# An antibody Fv against a cytochrome c5 family protein

The starting design is an antibody Fv that sits across helices and loops of a cytochrome c5 family protein from Sedimenticola sp. Its heavy chain (HC) and light chain (LC) are each numbered sequentially.

Target, possibly one domain of the protein: MKKTIIALAAAGMVVFGMNAQARSGEDIYKTVCKNCHDAPMAAGVMAPEIGNKEQWAPRIAKGKDALYDVALHGSKVNPAMVARGTCADCSDDELKAAVDYMIDKSK

Starting design: VH: EVQLQQSGAELVRAGSSVKMSCKASGYTFTNFLMNWVKQRPGQGLEWIGYIYPFLDVIKYNEKFKGKTTLTVDKSSSTAYMQLRSLTSEDSAVYFCARLDLRSGSEGFDYWGQGTTLTVSS VL: DISMTQGTSSLSARLGDRVTISCRASQDVDNDLNWYQQKPDGTVSLLIYYASRLASGVPSRFSGSGSGTDYSLTISTLEQEDIATYFCQQLEDLPFTFGGGTKLEIK

A model of the two together, with the target as the first chain:
């Protein structure tokens, strides 16, 4: 009984601890942001397409803080760009990392 | 070669309705917002609203909600604006104008020629 | 609503003059500020977007400047074809709003 309980608790803690790590910006992009920021959906929802330098240049010129604000709070003018990309379990830092990933691919 | 061709001038009685059109050509109609703008003589420009043809989403300036209805016919690349319960305050030139929130030219880059509406009592 | 104020409703200048038209927003519009030209025949065209970027086909004598709440359109050397009314517009927040316009005339 003591050995079995300790083993299950240790296995559970290892698995749970691994799941607590922050996800990379690339991972968040691929699971949350890609649905709207990649072809073919980007055109229809008026989203800047990842990798498109012309579309991203005016946005990058506003600075990272402005882009982070849109990711966290949504667009005031484009209703398809909702707050947090609808990601209920993303941290602020994870969403900022996804923005950084999109900037790096689009500059 | 982008063109927005608006329907002709309208003279209508107060209390009636009018529907005007804006036919787009030279671009993929559903990839751009279609905006409508009102200009009364001696006054500035007022944004009425836009329609998002791909999603059929409409945003109105609250001042025009209840007065206006925006629609599109995707098959003919045509946007429509209907004005109801017309009064002399509705006498104006009405423009359609496209907007691309994706591109580096995030302005109303092409405008229709305008439709003049005159409301008679 | 963000209100846009153009301090001068009418302006007279001579051919070759440097002309500056001002626009003030009631709050920071983060350079989401455009300038339009309306010719006497009613034709409207985009001159400047994102405060300072020249729209396609616009002569280089036109320039835009400013930030925050205060913006300007400058015509470095006034030409006959520049007789028009000039409007600023913000695209930072809905409803999109325009300045009252500045009518430019040759004296």
């Amino acid at each position: 009984m003591k050995k079995t309980i300790i083993a299950l608790a240790a296995a559970g803690m290892v698995v749970f601890g691994m799941n607590a790590q922050a996800r990379s910006g690339e991972d968040i992009y691929k699971t949350v942001c890609k649905n709207c920021h990649d072809a073919p959906m980007a055109a229809g929802v008026m989203a800047p397409e990842i990798g498109n330098k012309e579309q991203w240049a005016p946005r990058i010129a506003k600075g990272k803080d402005a882009l982070y604000d849109v990711a966290l709070h949504g667009s005031k003018v484009n209703p398809a760009m909702v707050a947090r990309g609808t990601c209920a379990d993303c941290s602020d830092d994870e969403l900022k990392a996804a923005v950084d990933y999109m900037i790096d691919k689009s500059k | 070669e982008v063109q927005l061709q608006q329907s002709g001038a309208e003279l209508v009685r107060a209390g009636s309705s009018v529907k005007m059109s804006c036919k787009a050509s030279g671009y993929t109609f559903t990839n751009f917002l279609m905006n409508w703008v009102k200009q009364r003589p001696g006054q500035g420009l007022e944004w009425i609203g836009y329609i998002y043809p791909f999603l059929d989403v409409i945003k109105y300036n609250e001042k025009f909600k209840g007065k206006t209805t925006l629609t599109v016919d995707k098959s003919s690349s045509t946007a429509y604006m209907q004005l109801r319960s017309l009064t002399s305050e509705d006498s104006a030139v009405y423009f359609c104008a496209r907007l691309d929130l994706r591109s580096g030219s995030e302005g109303f880059d092409y405008w229709g020629q305008g439709t003049t509406l005159t409301v008679s009592s | 609503d963000i209100s846009m104020t153009q301090g001068t409703s009418s302006l007279s200048a001579r051919l070759g003059d440097r002309v500056t038209i001002s626009c003030r927003a009631s709050q920071d519009v983060d350079n989401d500020l455009n300038w339009y030209q309306q010719k006497p025949d009613g034709t409207v065209s985009l001159l400047i977007y994102y405060a300072s970027r020249l729209a396609s086909g616009v002569p280089s004598r036109f320039s835009g400047s400013g930030s925050g709440t205060d913006y300007s359109l400058t015509i470095s050397t006034l030409e006959q074809e520049d007789i028009a009314t000039y409007f600023c517009q913000q695209l930072e927040d809905l409803p999109f709003t325009f300045g009252g316009g500045t009518k430019l005339e040759i004296k």

The structures are computed, and every effect on binding comes from calculation rather than experiment.

HC L33, Y52, L101 and R102 surround target M46. Target V77 meets HC L101, LC L94 and LC F96, and its backbone hydrogen-bonds to HC Y50. LC D32 and E92 form salt bridges with target K62 and K76, respectively.

Each mutant is built on the incumbent, the best design so far, and its mutations are kept only if it displaces that design.

## Around target M46

HC F32Y adds a hydroxyl to a ring that only grazes target M46. Carrying it, the modelled complex appears about as stable as the incumbent. The tyrosine stays just as peripheral, which probably explains the indifference, although LC E92 gains a salt bridge to target K62.

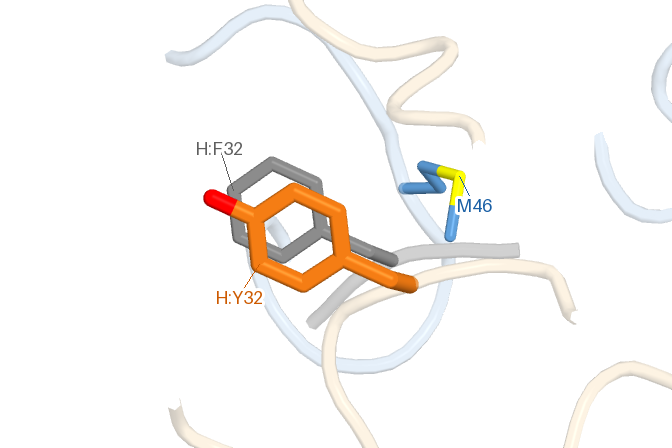
HC F32Y beside target M46, with the old side chain gray, the new one orange and target residues blue. Dashes in these pictures mark polar contacts in a single prediction; the text follows the consensus of the predictions, so the two can differ.

HC L33G removes a side chain that packs against target M46. Following this mutation, the complex is predicted to be about equally stable. Glycine hardly reaches M46, while HC N31 picks up target A43. The leucine seems dispensable, perhaps because other residues still cover the methionine.

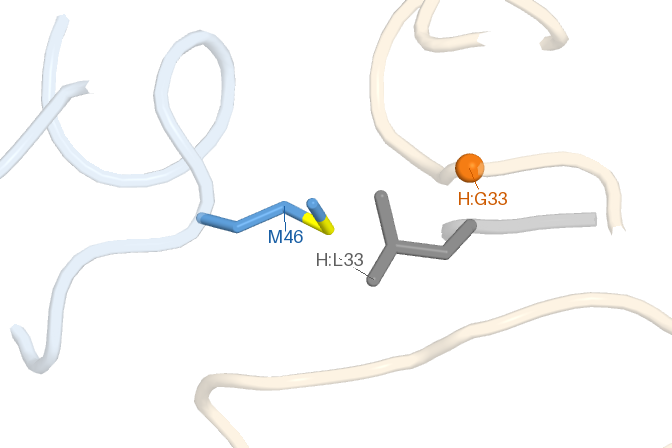
HC L33G beside target M46.

The next mutant combines HC Y52F and R102S. HC Y52 packs on target V45 and M46 and hydrogen-bonds to their backbone. HC R102 lies along target A42, A43, M46, A47 and Q55, forms a salt bridge with E49, and hydrogen-bonds to the A47 backbone and, through its own backbone, to R59. For this pair, the model expects binding to rise, and it becomes the incumbent.

HC F52 loses the hydrogen bonds but extends its packing to target P79. HC S102 gives up the salt bridge and much of arginine's reach, keeps the R59 bond, and gains a backbone-to-backbone bond with target M46 and a hydrogen bond to Q55. HC N31, F54 and L55 add packing on target A43, V45 and A80, respectively. The Fv may be settling more closely, though neither mutation can be credited alone.

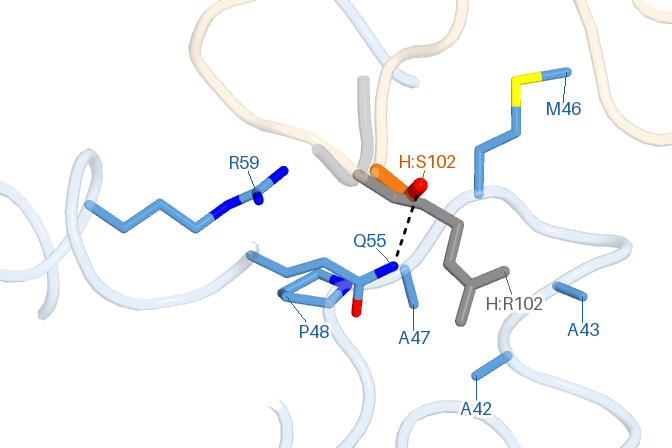
HC R102S among target A42, A43, M46, A47, P48, Q55 and R59.

## The rim near target K62 and A43

LC D30Q neutralizes an aspartate that rests against target K62. The computed verdict is beneficial, and the mutation is carried forward. Glutamine only brushes the lysine, so the contacts do not explain the gain. Evidently an acid near a lysine is not automatically an asset.

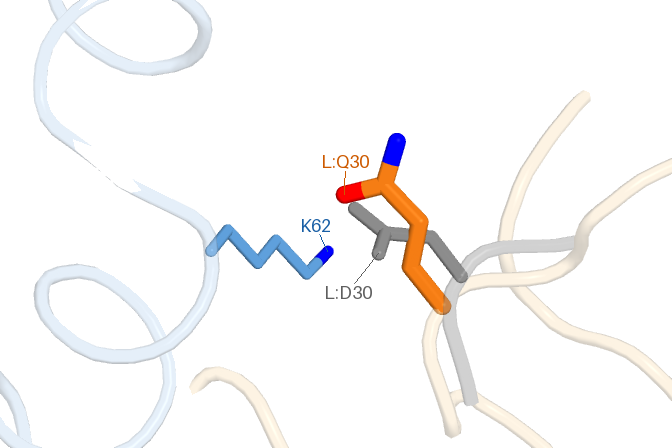
LC D30Q beside target K62.

HC N31V and LC R53V replace an asparagine packed on target A43 and an arginine that skims target P58. Carrying both, the modelled complex appears far less stable than the incumbent. HC V31 still meets A43, while LC V53 has no steady contact. Elsewhere, HC F52 loses target P79, and HC S102 loses its hydrogen bonds to target M46 and Q55. Those losses may account for the drop, but either valine could be the cause.

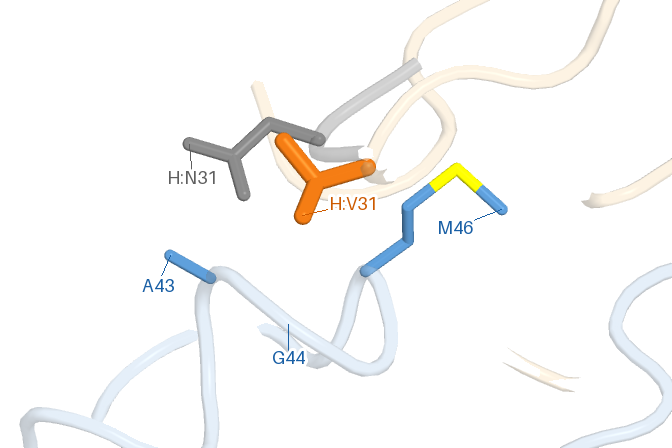
HC N31V near target A43, G44 and M46.

HC N31H changes the same neighbor of target A43 on its own. Following it, predicted stability is about the same. Histidine preserves the contact, suggesting that this rim site has room for a polar ring.

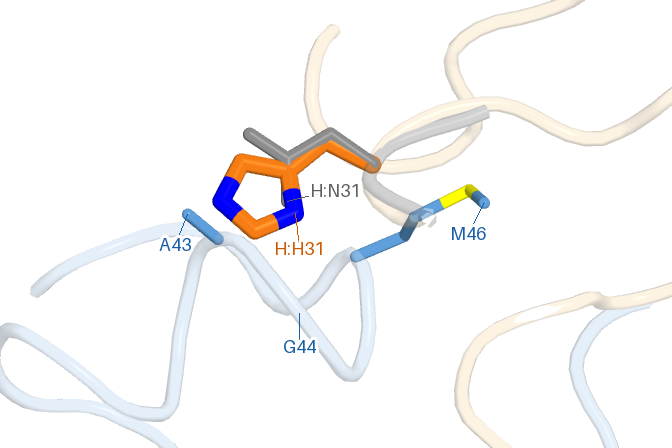
HC N31H near target A43, G44 and M46.

HC N31H is then paired with F32Y, at the residues that touch target A43 and graze M46. For the pair, the model expects binding to hold. Both contacts persist, and two individually neutral mutations show no sign of cooperating.

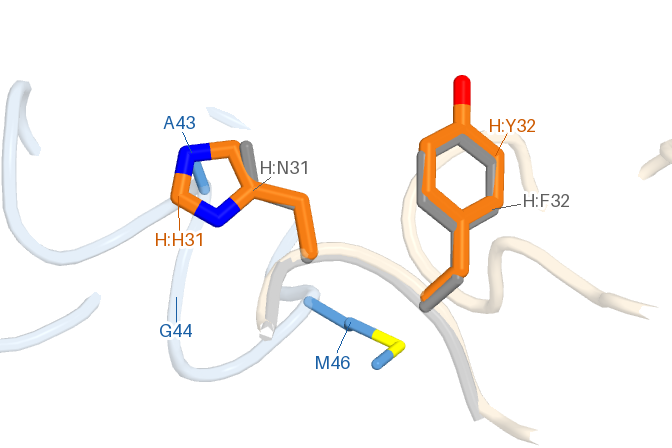
HC N31H and F32Y near target A43, G44 and M46.

## The hydrophobic center and its margins

HC N31A shortens the residue on target A43. It comes with HC L101I, at a leucine that packs on target M46, V77 and N78 and hydrogen-bonds through its backbone to R59. The computed verdict is strongly detrimental, and the Fv can no longer be placed reliably. Isoleucine branches closer to the backbone than leucine and may fit this site poorly, but the alanine could also contribute.

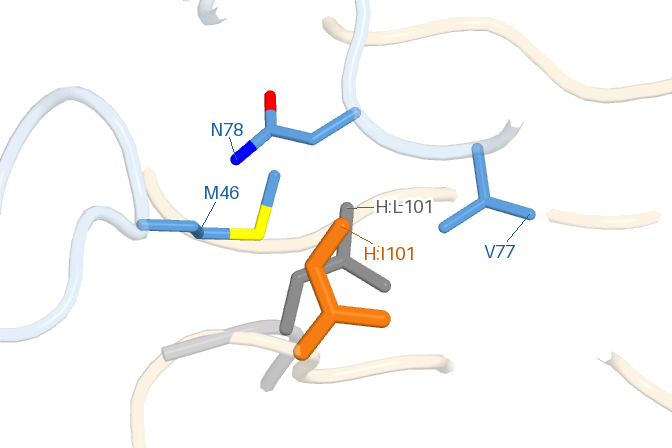
HC L101I among target M46, V77 and N78.

HC F32Y, HC L55T and LC Q30W alter a faint contact with target M46, packing on A80 and a faint contact with K62, respectively. Carrying all three, the modelled complex appears less stable than the incumbent. LC W30 packs against K62, but HC T55 lets go of A80. HC N31 and F52 lose target A43 and P79, and LC Y50 loses a hydrogen bond to the target P58 backbone. Since F32Y is neutral alone, the smaller, polar threonine and the bulky tryptophan are the likelier causes.

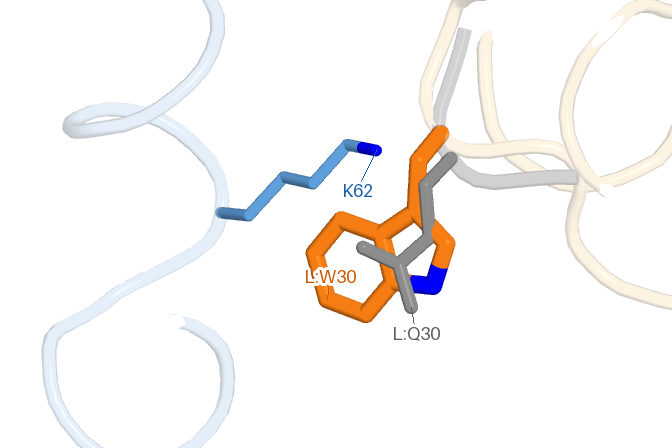
LC Q30W beside target K62.

Another mutant joins HC N31V, at the target A43 contact, with HC F52S and LC L94D. HC F52 covers target V45, M46 and P79, and LC L94 packs on target V77. Following these mutations, the complex is predicted to be much less stable, with no trustworthy binding geometry. Removing the ring and putting a charge beside a valine would plausibly weaken two hydrophobic patches at once.

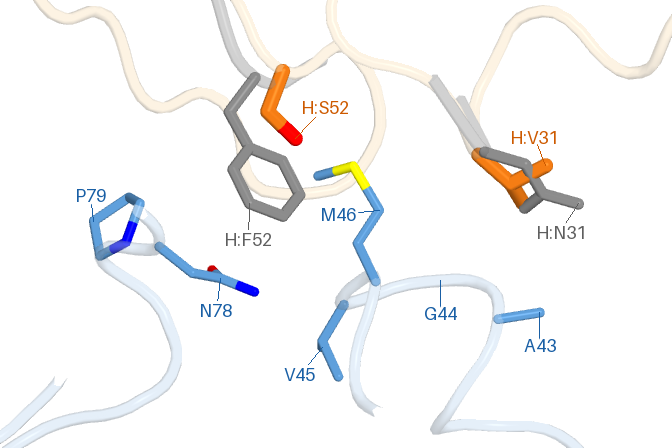
HC F52S and N31V near target A43, G44, V45, M46, N78 and P79.

HC V57L, HC D100E and LC L94Q change residues that pack on target P79, skirt M46 and pack on V77, respectively. For this mutant, the model expects binding to fall sharply, and it finds no dependable orientation. Both polar replacements of LC L94 thus accompany large losses. That fits a need for nonpolar cover on V77, though neither is tested alone.

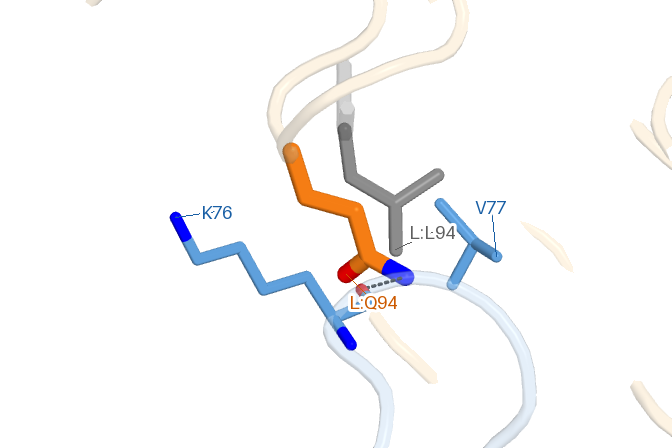
LC L94Q near target K76 and V77.

## CDR-H3 and its neighbors

HC Y50N and S102K replace the tyrosine bonded to the target V77 backbone and the serine bonded to target M46, Q55 and R59. The computed verdict is heavily detrimental. HC N50 makes no lasting contact. HC K102 keeps the M46 packing and the R59 bond but loses the other two hydrogen bonds, and HC N31, K59 and S105 lose target A43, P79 and P58, respectively. Asparagine is probably too short to reach, while lysine, like the original arginine, may be too long to seat closely.

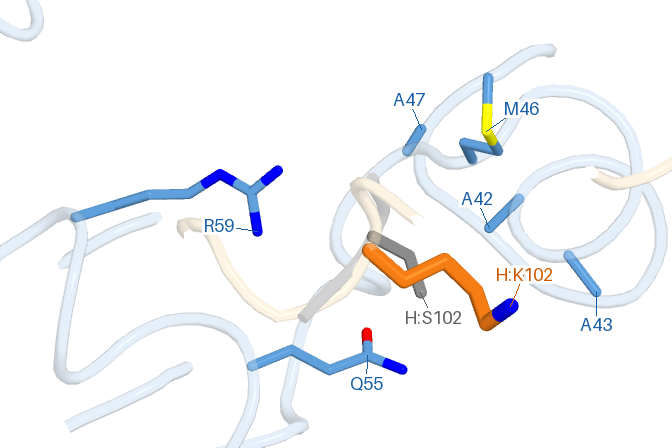
HC S102K among target A42, A43, M46, A47, Q55 and R59.

HC F32I and L101M change the ring at the edge of target M46 and the leucine spanning M46, V77 and N78. Carrying them, the modelled complex appears far less stable than the incumbent, and its arrangement is uncertain. Flexible methionine may not reproduce leucine's fit, although losing the ring could also disturb CDR-H1.

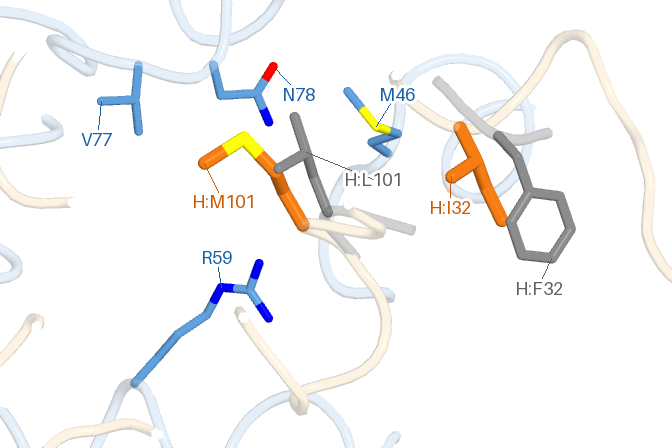
HC L101M and F32I near target M46, R59, V77 and N78.

HC N31H returns alongside HC E106Q and LC R53S. The old residues, respectively, pack on target A43, lack a steady contact and skim target P58. Following these mutations, the complex is predicted to be more stable, and the mutant becomes the incumbent. HC H31 keeps A43, HC Q106 just reaches target R59, and LC S53 stands clear. HC S102 adds packing on target A47, while HC S105 loses P58. Because N31H is neutral alone, the gain probably involves one or both charge removals, but these small contact changes do not establish why.

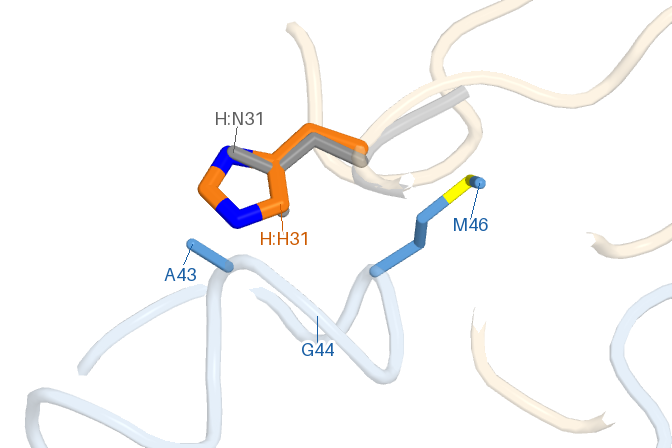
HC N31H near target A43, G44 and M46.

HC S102T, HC S103E and LC D32S alter the serine bonded to target M46, Q55 and R59, a serine that brushes Q55 and R59, and the salt bridge partner of target K62. For this mutant, the model expects binding to fall steeply and offers no credible placement. Crowding in CDR-H3 and loss of the salt bridge are both plausible causes.

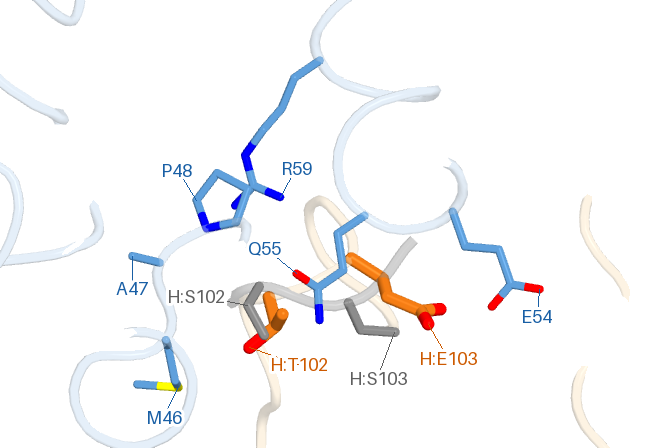
HC S102T and S103E near target M46, A47, P48, E54, Q55 and R59.

## What the target favors

The best design carries HC N31H, Y52F, R102S and E106Q with LC D30Q and R53S. Its interface is modelled with confidence, and it is predicted to bind far better than the starting design.

Final design: VH: EVQLQQSGAELVRAGSSVKMSCKASGYTFTHFLMNWVKQRPGQGLEWIGYIFPFLDVIKYNEKFKGKTTLTVDKSSSTAYMQLRSLTSEDSAVYFCARLDLSSGSQGFDYWGQGTTLTVSS VL: DISMTQGTSSLSARLGDRVTISCRASQDVQNDLNWYQQKPDGTVSLLIYYASSLASGVPSRFSGSGSGTDYSLTISTLEQEDIATYFCQQLEDLPFTFGGGTKLEIK

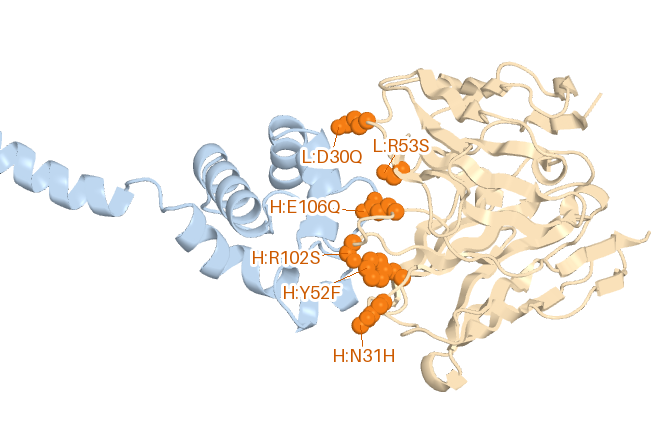
The final complex, with the target pale blue, the binder pale orange and side chains that differ from the start as orange spheres.

The predictions favor nonpolar cover over target V45, M46, V77, P79 and A80: phenylalanine at HC 52 and leucine at HC 55, HC 101 and LC 94. They favor a small serine at HC 102, bonded to target Q55 and the M46 backbone. The best design also retains HC Y50 at the V77 backbone and the acids LC D32 and E92 opposite target K62 and K76.

At the rim, the predictions favor neutral polar residues at LC 30 and, less certainly, HC 106 and LC 53. HC 31 accepts histidine, HC 32 tyrosine and HC 33 even glycine. They argue against polar replacements on the hydrophobic patches, reshaping HC L101, enlarging HC S102 and placing valine at HC 31, though each of these cautions rests on mutants with several mutations.